The target was an HTH-type (helix-turn-helix) transcriptional regulator containing a FeoC domain, from Legionellaceae. Its binding site spanned helix, strand and loop residues and was engaged by an antibody Fv. The structures and binding effects described here were all computed, and none was measured.

Target sequence: MLLALRDFIQRHQVVSTEQLGREFRIALDALEPILAIWINKGSIRQAQDKKGCGTTCRSCRPQRIVYYEWCGE

Starting design: VH: EVQLVESGGGLIQPGGSLRLSCAASGLTVSYYPMSWVRQAPGKGLEWVSVLFNDGNAYYAGSVKGRFTISRDNSKNTLYLQMNSLRAEDTAVYYCARRFSIAKLDVWGQGTTVTVSS VL: DIQMTQSPSSLSASVGDRVTITCRASQSISKFLNWYQQKPGKAPKLLIYAASKLQSGVPSRFSGSGSGTDFTLTISSLQPEDFATYYCQQGDIISDYTFGPGTKVDIK

Here is the predicted structure of the unmutated complex.
Amino acid sequence: MLLALRDFIQRHQVVSTEQLGREFRIALDALEPILAIWINKGSIRQAQDKKGCGTTCRSCRPQRIVYYEWCGE
Amino acid sequence: EVQLVESGGGLIQPGGSLRLSCAASGLTVSYYPMSWVRQAPGKGLEWVSVLFNDGNAYYAGSVKGRFTISRDNSKNTLYLQMNSLRAEDTAVYYCARRFSIAKLDVWGQGTTVTVSS
Amino acid sequence: DIQMTQSPSSLSASVGDRVTITCRASQSISKFLNWYQQKPGKAPKLLIYAASKLQSGVPSRFSGSGSGTDFTLTISSLQPEDFATYYCQQGDIISDYTFGPGTKVDIK
């Protein structure tokens, strides 16, 4: 799972949480610890988005779309 | 060999509509975010739109509500539908592959849109 | 919304000169800045990504530096083929790829 997640993000460069959920058939809360490993290594980042969800993001549904980007070599 | 080839530009009157195409070879348009970038005569580069792999699209404020980005995976082609065209939409329109950090590593040669009476 | 500025807007230099172009973002974009070269009548070409990383096939005389709001593109020894306009572009905001206004480099 750990290497497969890295390789998938490296291949596609930018992926959404929906895309990850479909590919790996796993809930986002199970993916987050694995993503955190690669984020801490600097290979992946959670992408920045435009200001526009800041005041209502706490009330956003759990499956709101988040993007991850490849940052490694 | 990776190539992007834009087409569909031309002369159109204000208020008209035009659809641009970007045919890809050597890459699959559904695997990567794809972008449109334009350049008015004698001016700088202006980002227009991006279509992500998951089908979500984003637009520059100047074109939002008038332009629609889409793709046809069976034709390996990206599109830009441009409605309610204005004189300020006159530009060369490039398609480009978007990598991480908005790195645009592959560009087409562009297609020219002229909006004039 | 992130505004990008470039300095100078244009310059003239001789072959062999060291050329420095600056780019400034209105807010921190970390190191997520890209540089492009565009020759007249041609599509832009990626030179530098992530502030300092050289794109494959780009000559080593090109280099980039900076983070946060201030970034620099340097050409260590200007060549005749480097006559072009250079654009910076922020890549921090996923749905907004703002370009700088460009710096035109003319060769004397």

Residues are numbered sequentially along each chain. Antibody residues are marked heavy or light, and unmarked interaction partners belong to the target. Initially, the heavy chain contacted H12, Q13, V14, S16, Y67, E69 and W70, while the light chain mainly met R45 and the A47–K50 loop. Each trial was compared with the template, the best design up to that point.

## Trial 1: light I93→K

Light I93→K, in CDR-L3, was predicted to leave binding about the same. Isoleucine had packed against D49 and K50, whereas lysine only grazed D49 and formed no salt bridge. Neighboring light residues also lost contacts with Q48 and K50. These losses had little apparent cost, and the template was retained.

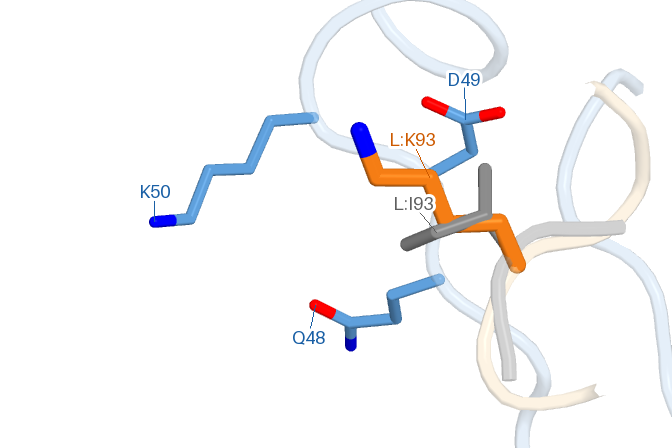
Light I93→K is shown with target Q48, D49 and K50, with the old side chain gray, the new one orange and target residues blue. In every panel, a dashed line is a polar contact in that particular model; a bond that most other predictions lack is treated as absent in the text.

## Trial 2: heavy Y31→D and A102→G

Together, heavy Y31→D (CDR-H1) and A102→G (CDR-H3) were predicted to strengthen binding. Aspartate kept tyrosine's backbone hydrogen bond and packing with H12 and added a salt bridge to R11. Alanine had only brushed E69, and glycine made no persistent contact. Heavy N53 gained a hydrogen bond to the H12 backbone, while the light chain lost contacts with R45 and K50.

The new charge pair was a plausible cause, but the mutations were not tested separately. Both entered the template.

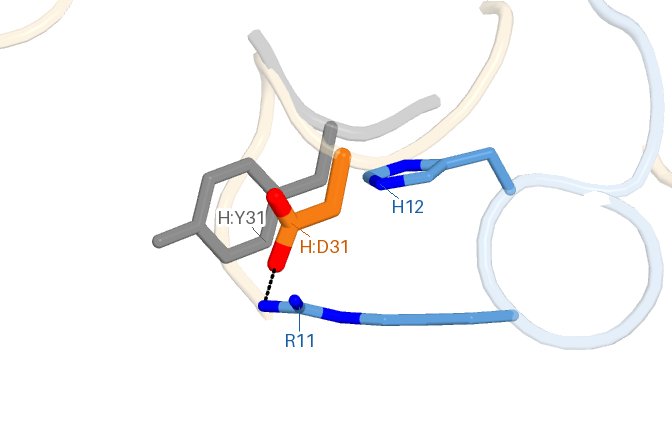
Heavy Y31→D is shown beside target R11 and H12.

## Trial 3: heavy I101→L

Heavy I101→L, in CDR-H3, was predicted to improve binding. Leucine preserved the backbone hydrogen bond to E69 and also packed against that residue, although heavy S100 ceased to do so. Branching farther from the backbone may have given a better fit to this surface. The mutation was carried forward.

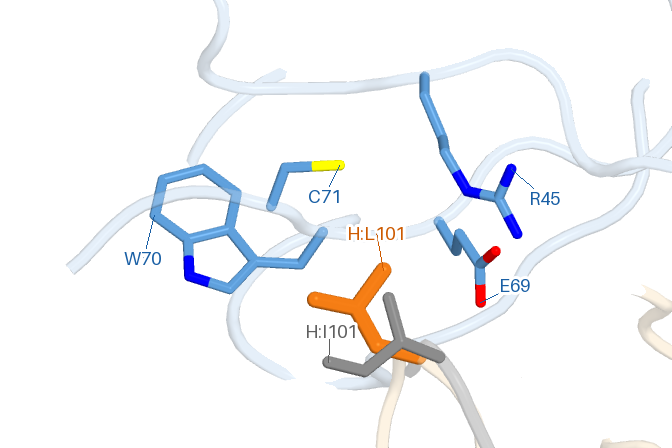
Heavy I101→L appears with target R45, E69, W70 and C71.

## Trial 4: heavy N56→F

No appreciable change in binding was predicted for heavy N56→F, in CDR-H2. Asparagine's hydrogen bond to Y67 gave way to packing of the ring against R61, and light I94 lost contact with V14. The new packing may have offset the losses. The template kept asparagine.

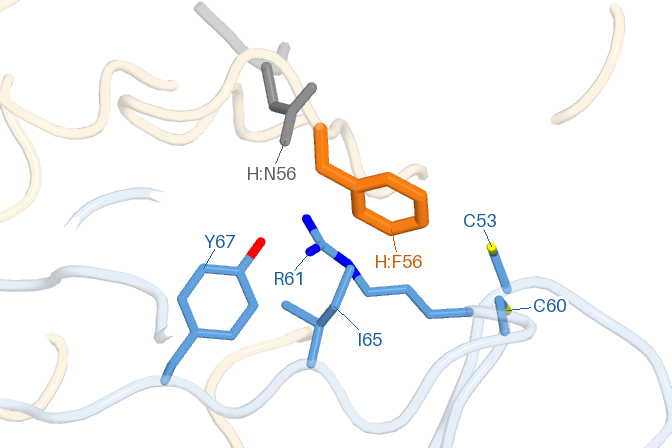
Heavy N56→F is drawn near target R61, I65 and Y67.

## Trial 5: heavy D31→L

Heavy D31→L was predicted to weaken binding and was discarded. Leucine still packed on H12, but the R11 salt bridge and the backbone hydrogen bond to H12 disappeared, as did light I94's packing on V14. This suggested that the helix-facing position benefited from polar interactions that hydrophobic contact could not replace.

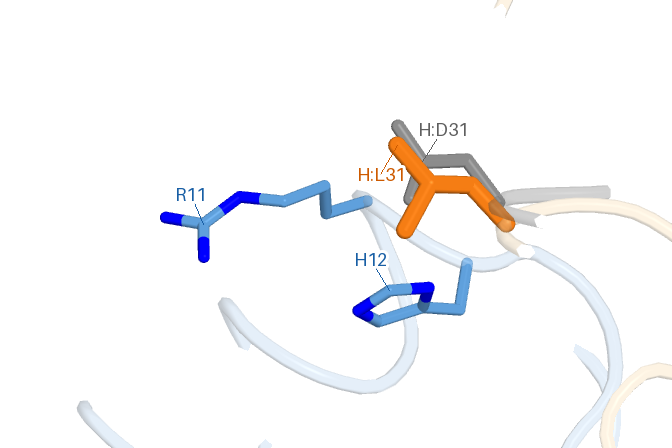
Target R11 and H12 are shown with heavy D31→L.

## Trial 6: heavy Y58→N

With heavy Y58→N, in CDR-H2, predicted binding was essentially unchanged. Tyrosine had made only marginal contact with D49 and Y67, and the smaller asparagine had no lasting partner. Light I94 again lost its V14 contact. The ring appeared to contribute little, and the template stayed as it was.

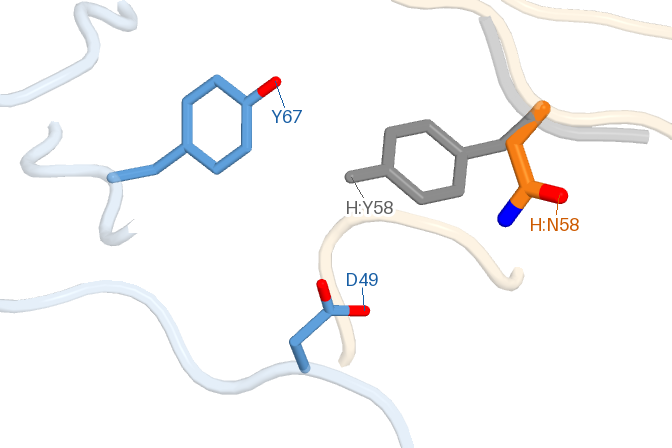
Heavy Y58→N is pictured with target D49 and Y67.

## Trial 7: light D92→E

Light D92→E, in CDR-L3, was predicted to impair binding. Glutamate retained the R45 salt bridge and the packing on Q48, but the backbone hydrogen bond to R45 was lost. Accommodating the longer side chain may have displaced the backbone, so conserving charge was apparently insufficient. Aspartate was kept.

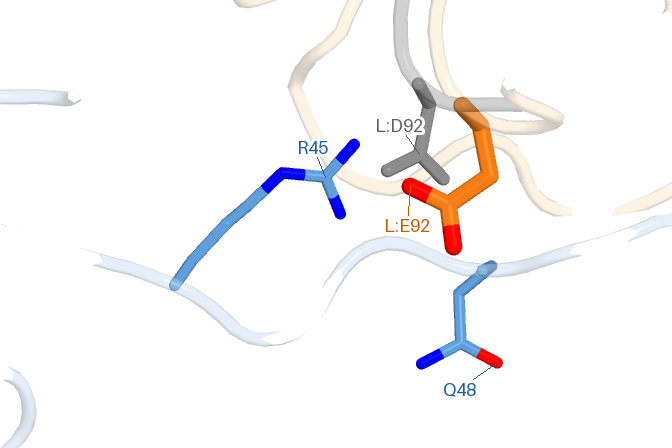
Light D92→E appears alongside target R45 and Q48.

## Trial 8: heavy N56→V

Weaker binding was predicted for heavy N56→V, which was not adopted. Valine could not form asparagine's hydrogen bond and scarcely reached Y67, and light I94 lost its packing on V14. Phenylalanine had been tolerated despite the same losses, so the short, branched valine probably suffered from offering no substitute contact.

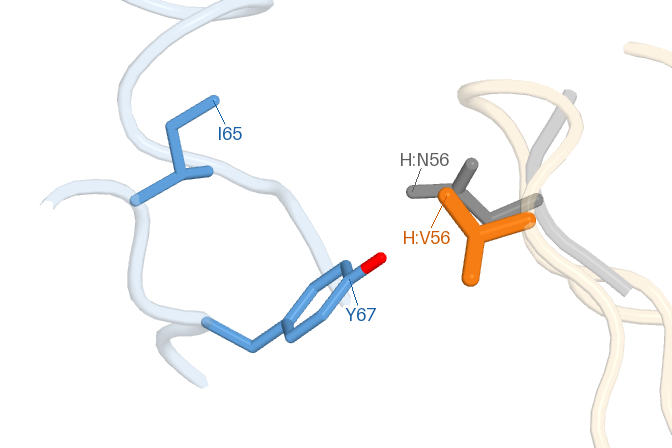
Heavy N56→V is shown near target I65 and Y67.

## Trial 9: heavy S100→G

Heavy S100→G, in CDR-H3, was predicted to strengthen binding. Serine had packed against Q13 and W70 and donated or accepted side-chain hydrogen bonds with Q13 and the W70 backbone. Glycine kept only the hydrogen bond from its own backbone to Q13. The contacts did not explain the gain, although glycine may have relieved crowding or backbone strain. It joined the template.

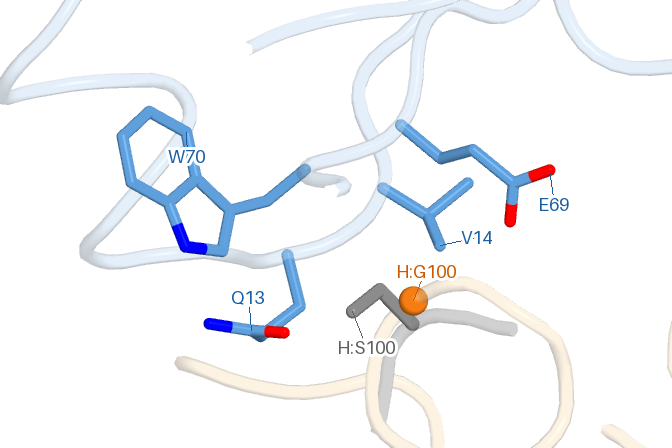
Heavy S100→G is drawn with target Q13, V14, E69 and W70.

## Trial 10: light D92→L

Light D92→L was predicted to weaken binding. Leucine maintained the backbone hydrogen bond to R45 and the Q48 packing but could not form the salt bridge. Light G91 gained a backbone hydrogen bond to R45, and light I93 lost its packing on D49. Taken with the glutamate result, this suggested that the position needed both negative charge and aspartate's short reach. The template was unchanged.

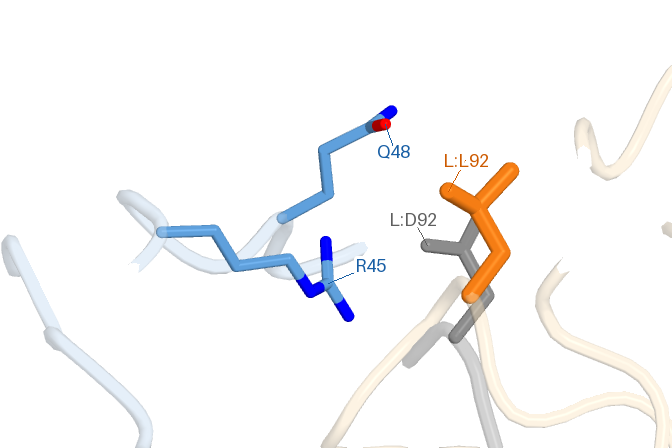
Target R45 and Q48 are drawn with light D92→L.

## Trial 11: heavy F52→W

Heavy F52→W, in CDR-H2, was predicted to impair binding severely and was rejected. Tryptophan packed on V14 and Y67 as phenylalanine had, but heavy D31 lost its interactions with R11 and H12. Light D1 and D96 gained salt bridges to K50. The larger ring probably shifted the antibody on the target, pulling CDR-H1 away from the helix.

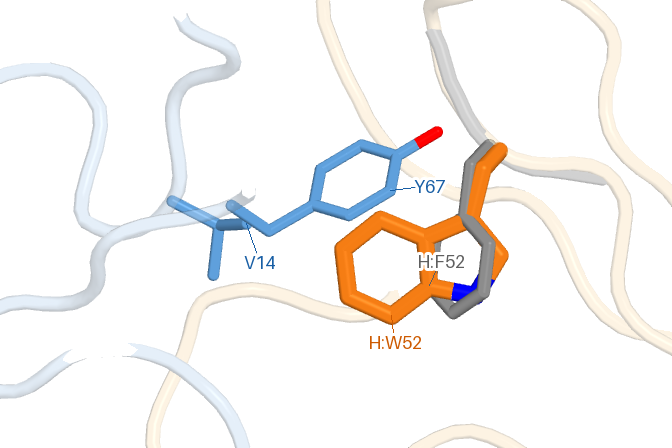
Heavy F52→W is shown with target V14 and Y67, with the old binder superimposed on the new pose.

## Trial 12: heavy R98→Y

For heavy R98→Y, in CDR-H3, the prediction was weaker binding. Arginine had only lightly contacted Q13, V14 and E69 in this template, whereas tyrosine packed on V14 and hydrogen-bonded to E69. However, heavy N53 lost its hydrogen bond to the V14 backbone, and heavy D54 exchanged Q19 packing for a hydrogen bond to S16. Disturbing CDR-H2 or removing positive charge near E69 may have outweighed the gains. Arginine remained.

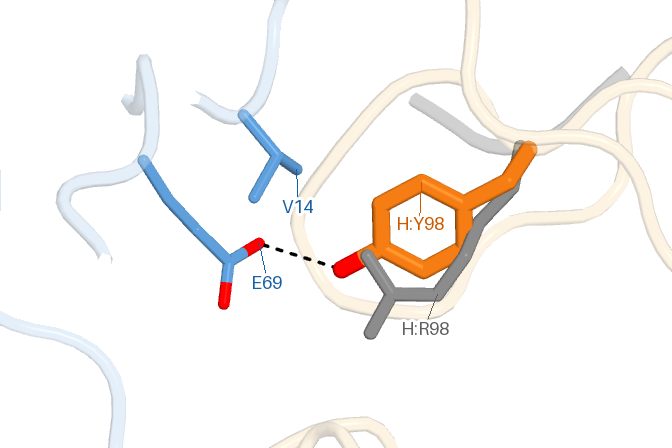
Heavy R98→Y appears beside target V14 and E69.

## Trial 13: heavy L101→R

Heavy L101→R was predicted to impair binding and was set aside. Leucine had by now packed on R45 and C71. Arginine kept the C71 packing and the backbone hydrogen bond to E69, and added a hydrogen bond to the C71 backbone, but no longer packed on R45. A positive charge close to that target arginine was probably unfavorable.

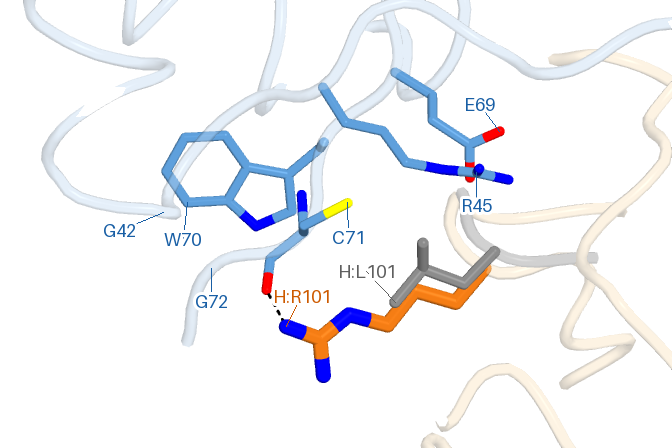
Heavy L101→R is pictured among target R45, E69, W70 and C71.

## Trial 14: heavy F99→L

Improved binding was predicted for heavy F99→L, in CDR-H3, and it entered the template. Both side chains packed on Q13, so an aromatic ring appeared unnecessary. The only new contact was a distant salt bridge between framework residue light D1 and K50. A subtle adjustment of the pose was possible, but the local contacts gave no clear explanation.

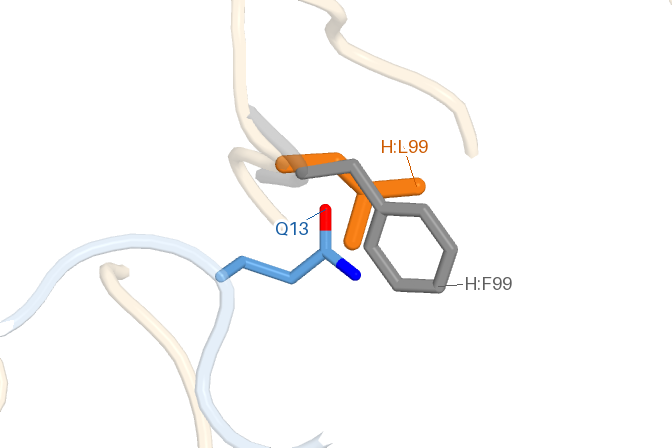
Heavy F99→L is shown with target Q13.

## Trial 15: heavy Y58→F

Heavy Y58→F was predicted to have little effect on binding. Tyrosine had skimmed I65 and Y67, and phenylalanine skimmed only Y67. Heavy N53 traded its hydrogen bond to the V14 backbone for one to H12, and heavy D54 lost its Q19 packing. As with asparagine, the result implied a peripheral position. Tyrosine was retained.

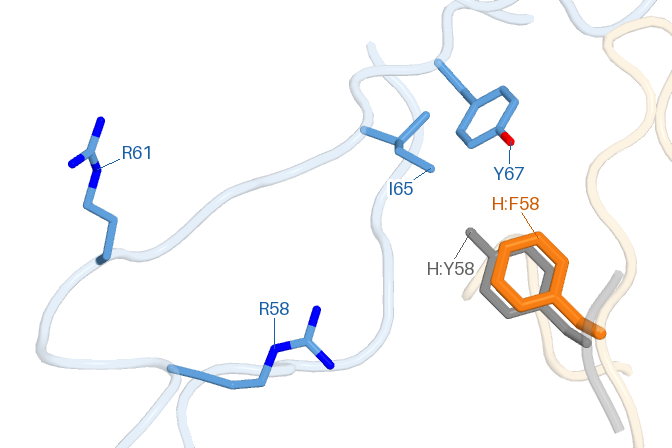
Heavy Y58→F is drawn near target R58, R61, I65 and Y67.

## Trial 16: heavy N56→Q

Predicted binding stayed about level with heavy N56→Q. The longer amide gave up the hydrogen bond to Y67 and packed on I65 instead. Like phenylalanine, and unlike valine, it found an alternative contact that may have compensated. The template was not replaced.

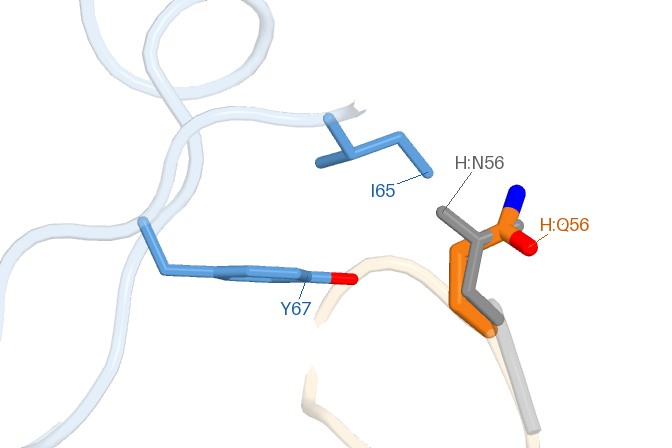
Heavy N56→Q appears with target I65 and Y67.

## Final design and target preferences

The best design came from trial 14 and carried heavy Y31→D, F99→L, S100→G, I101→L and A102→G, with the light chain unaltered. It was predicted to bind far more strongly than the starting design, and its interface was modelled with confidence.

Final design: VH: EVQLVESGGGLIQPGGSLRLSCAASGLTVSDYPMSWVRQAPGKGLEWVSVLFNDGNAYYAGSVKGRFTISRDNSKNTLYLQMNSLRAEDTAVYYCARRLGLGKLDVWGQGTTVTVSS VL: DIQMTQSPSSLSASVGDRVTITCRASQSISKFLNWYQQKPGKAPKLLIYAASKLQSGVPSRFSGSGSGTDFTLTISSLQPEDFATYYCQQGDIISDYTFGPGTKVDIK

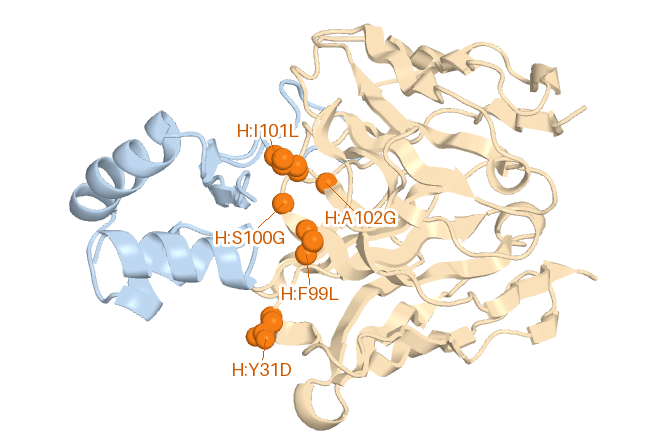
The final complex is shown with the target pale blue, the binder pale orange and the side chains that differ from the start as orange spheres.

The predictions favored short acidic side chains opposite the target's arginines: aspartate at heavy 31 for R11 and at light 92 for R45, each with an accompanying backbone hydrogen bond. Phenylalanine suited heavy 52 against V14 and Y67, and arginine suited heavy 98, which formed a salt bridge with E69 in the final model. Along Q13, E69 and C71, the preferred sequence was leucine, glycine, leucine at heavy 99–101. The rest of CDR-L3 covered the A47–K50 loop.

Heavy 58 and light 93 tolerated the substitutions tried, and heavy 56 accepted side chains that reached a target partner. The predictions argued above all against tryptophan at heavy 52, and also against leucine at heavy 31, valine at heavy 56, tyrosine at heavy 98, arginine at heavy 101, and a longer or uncharged residue at light 92.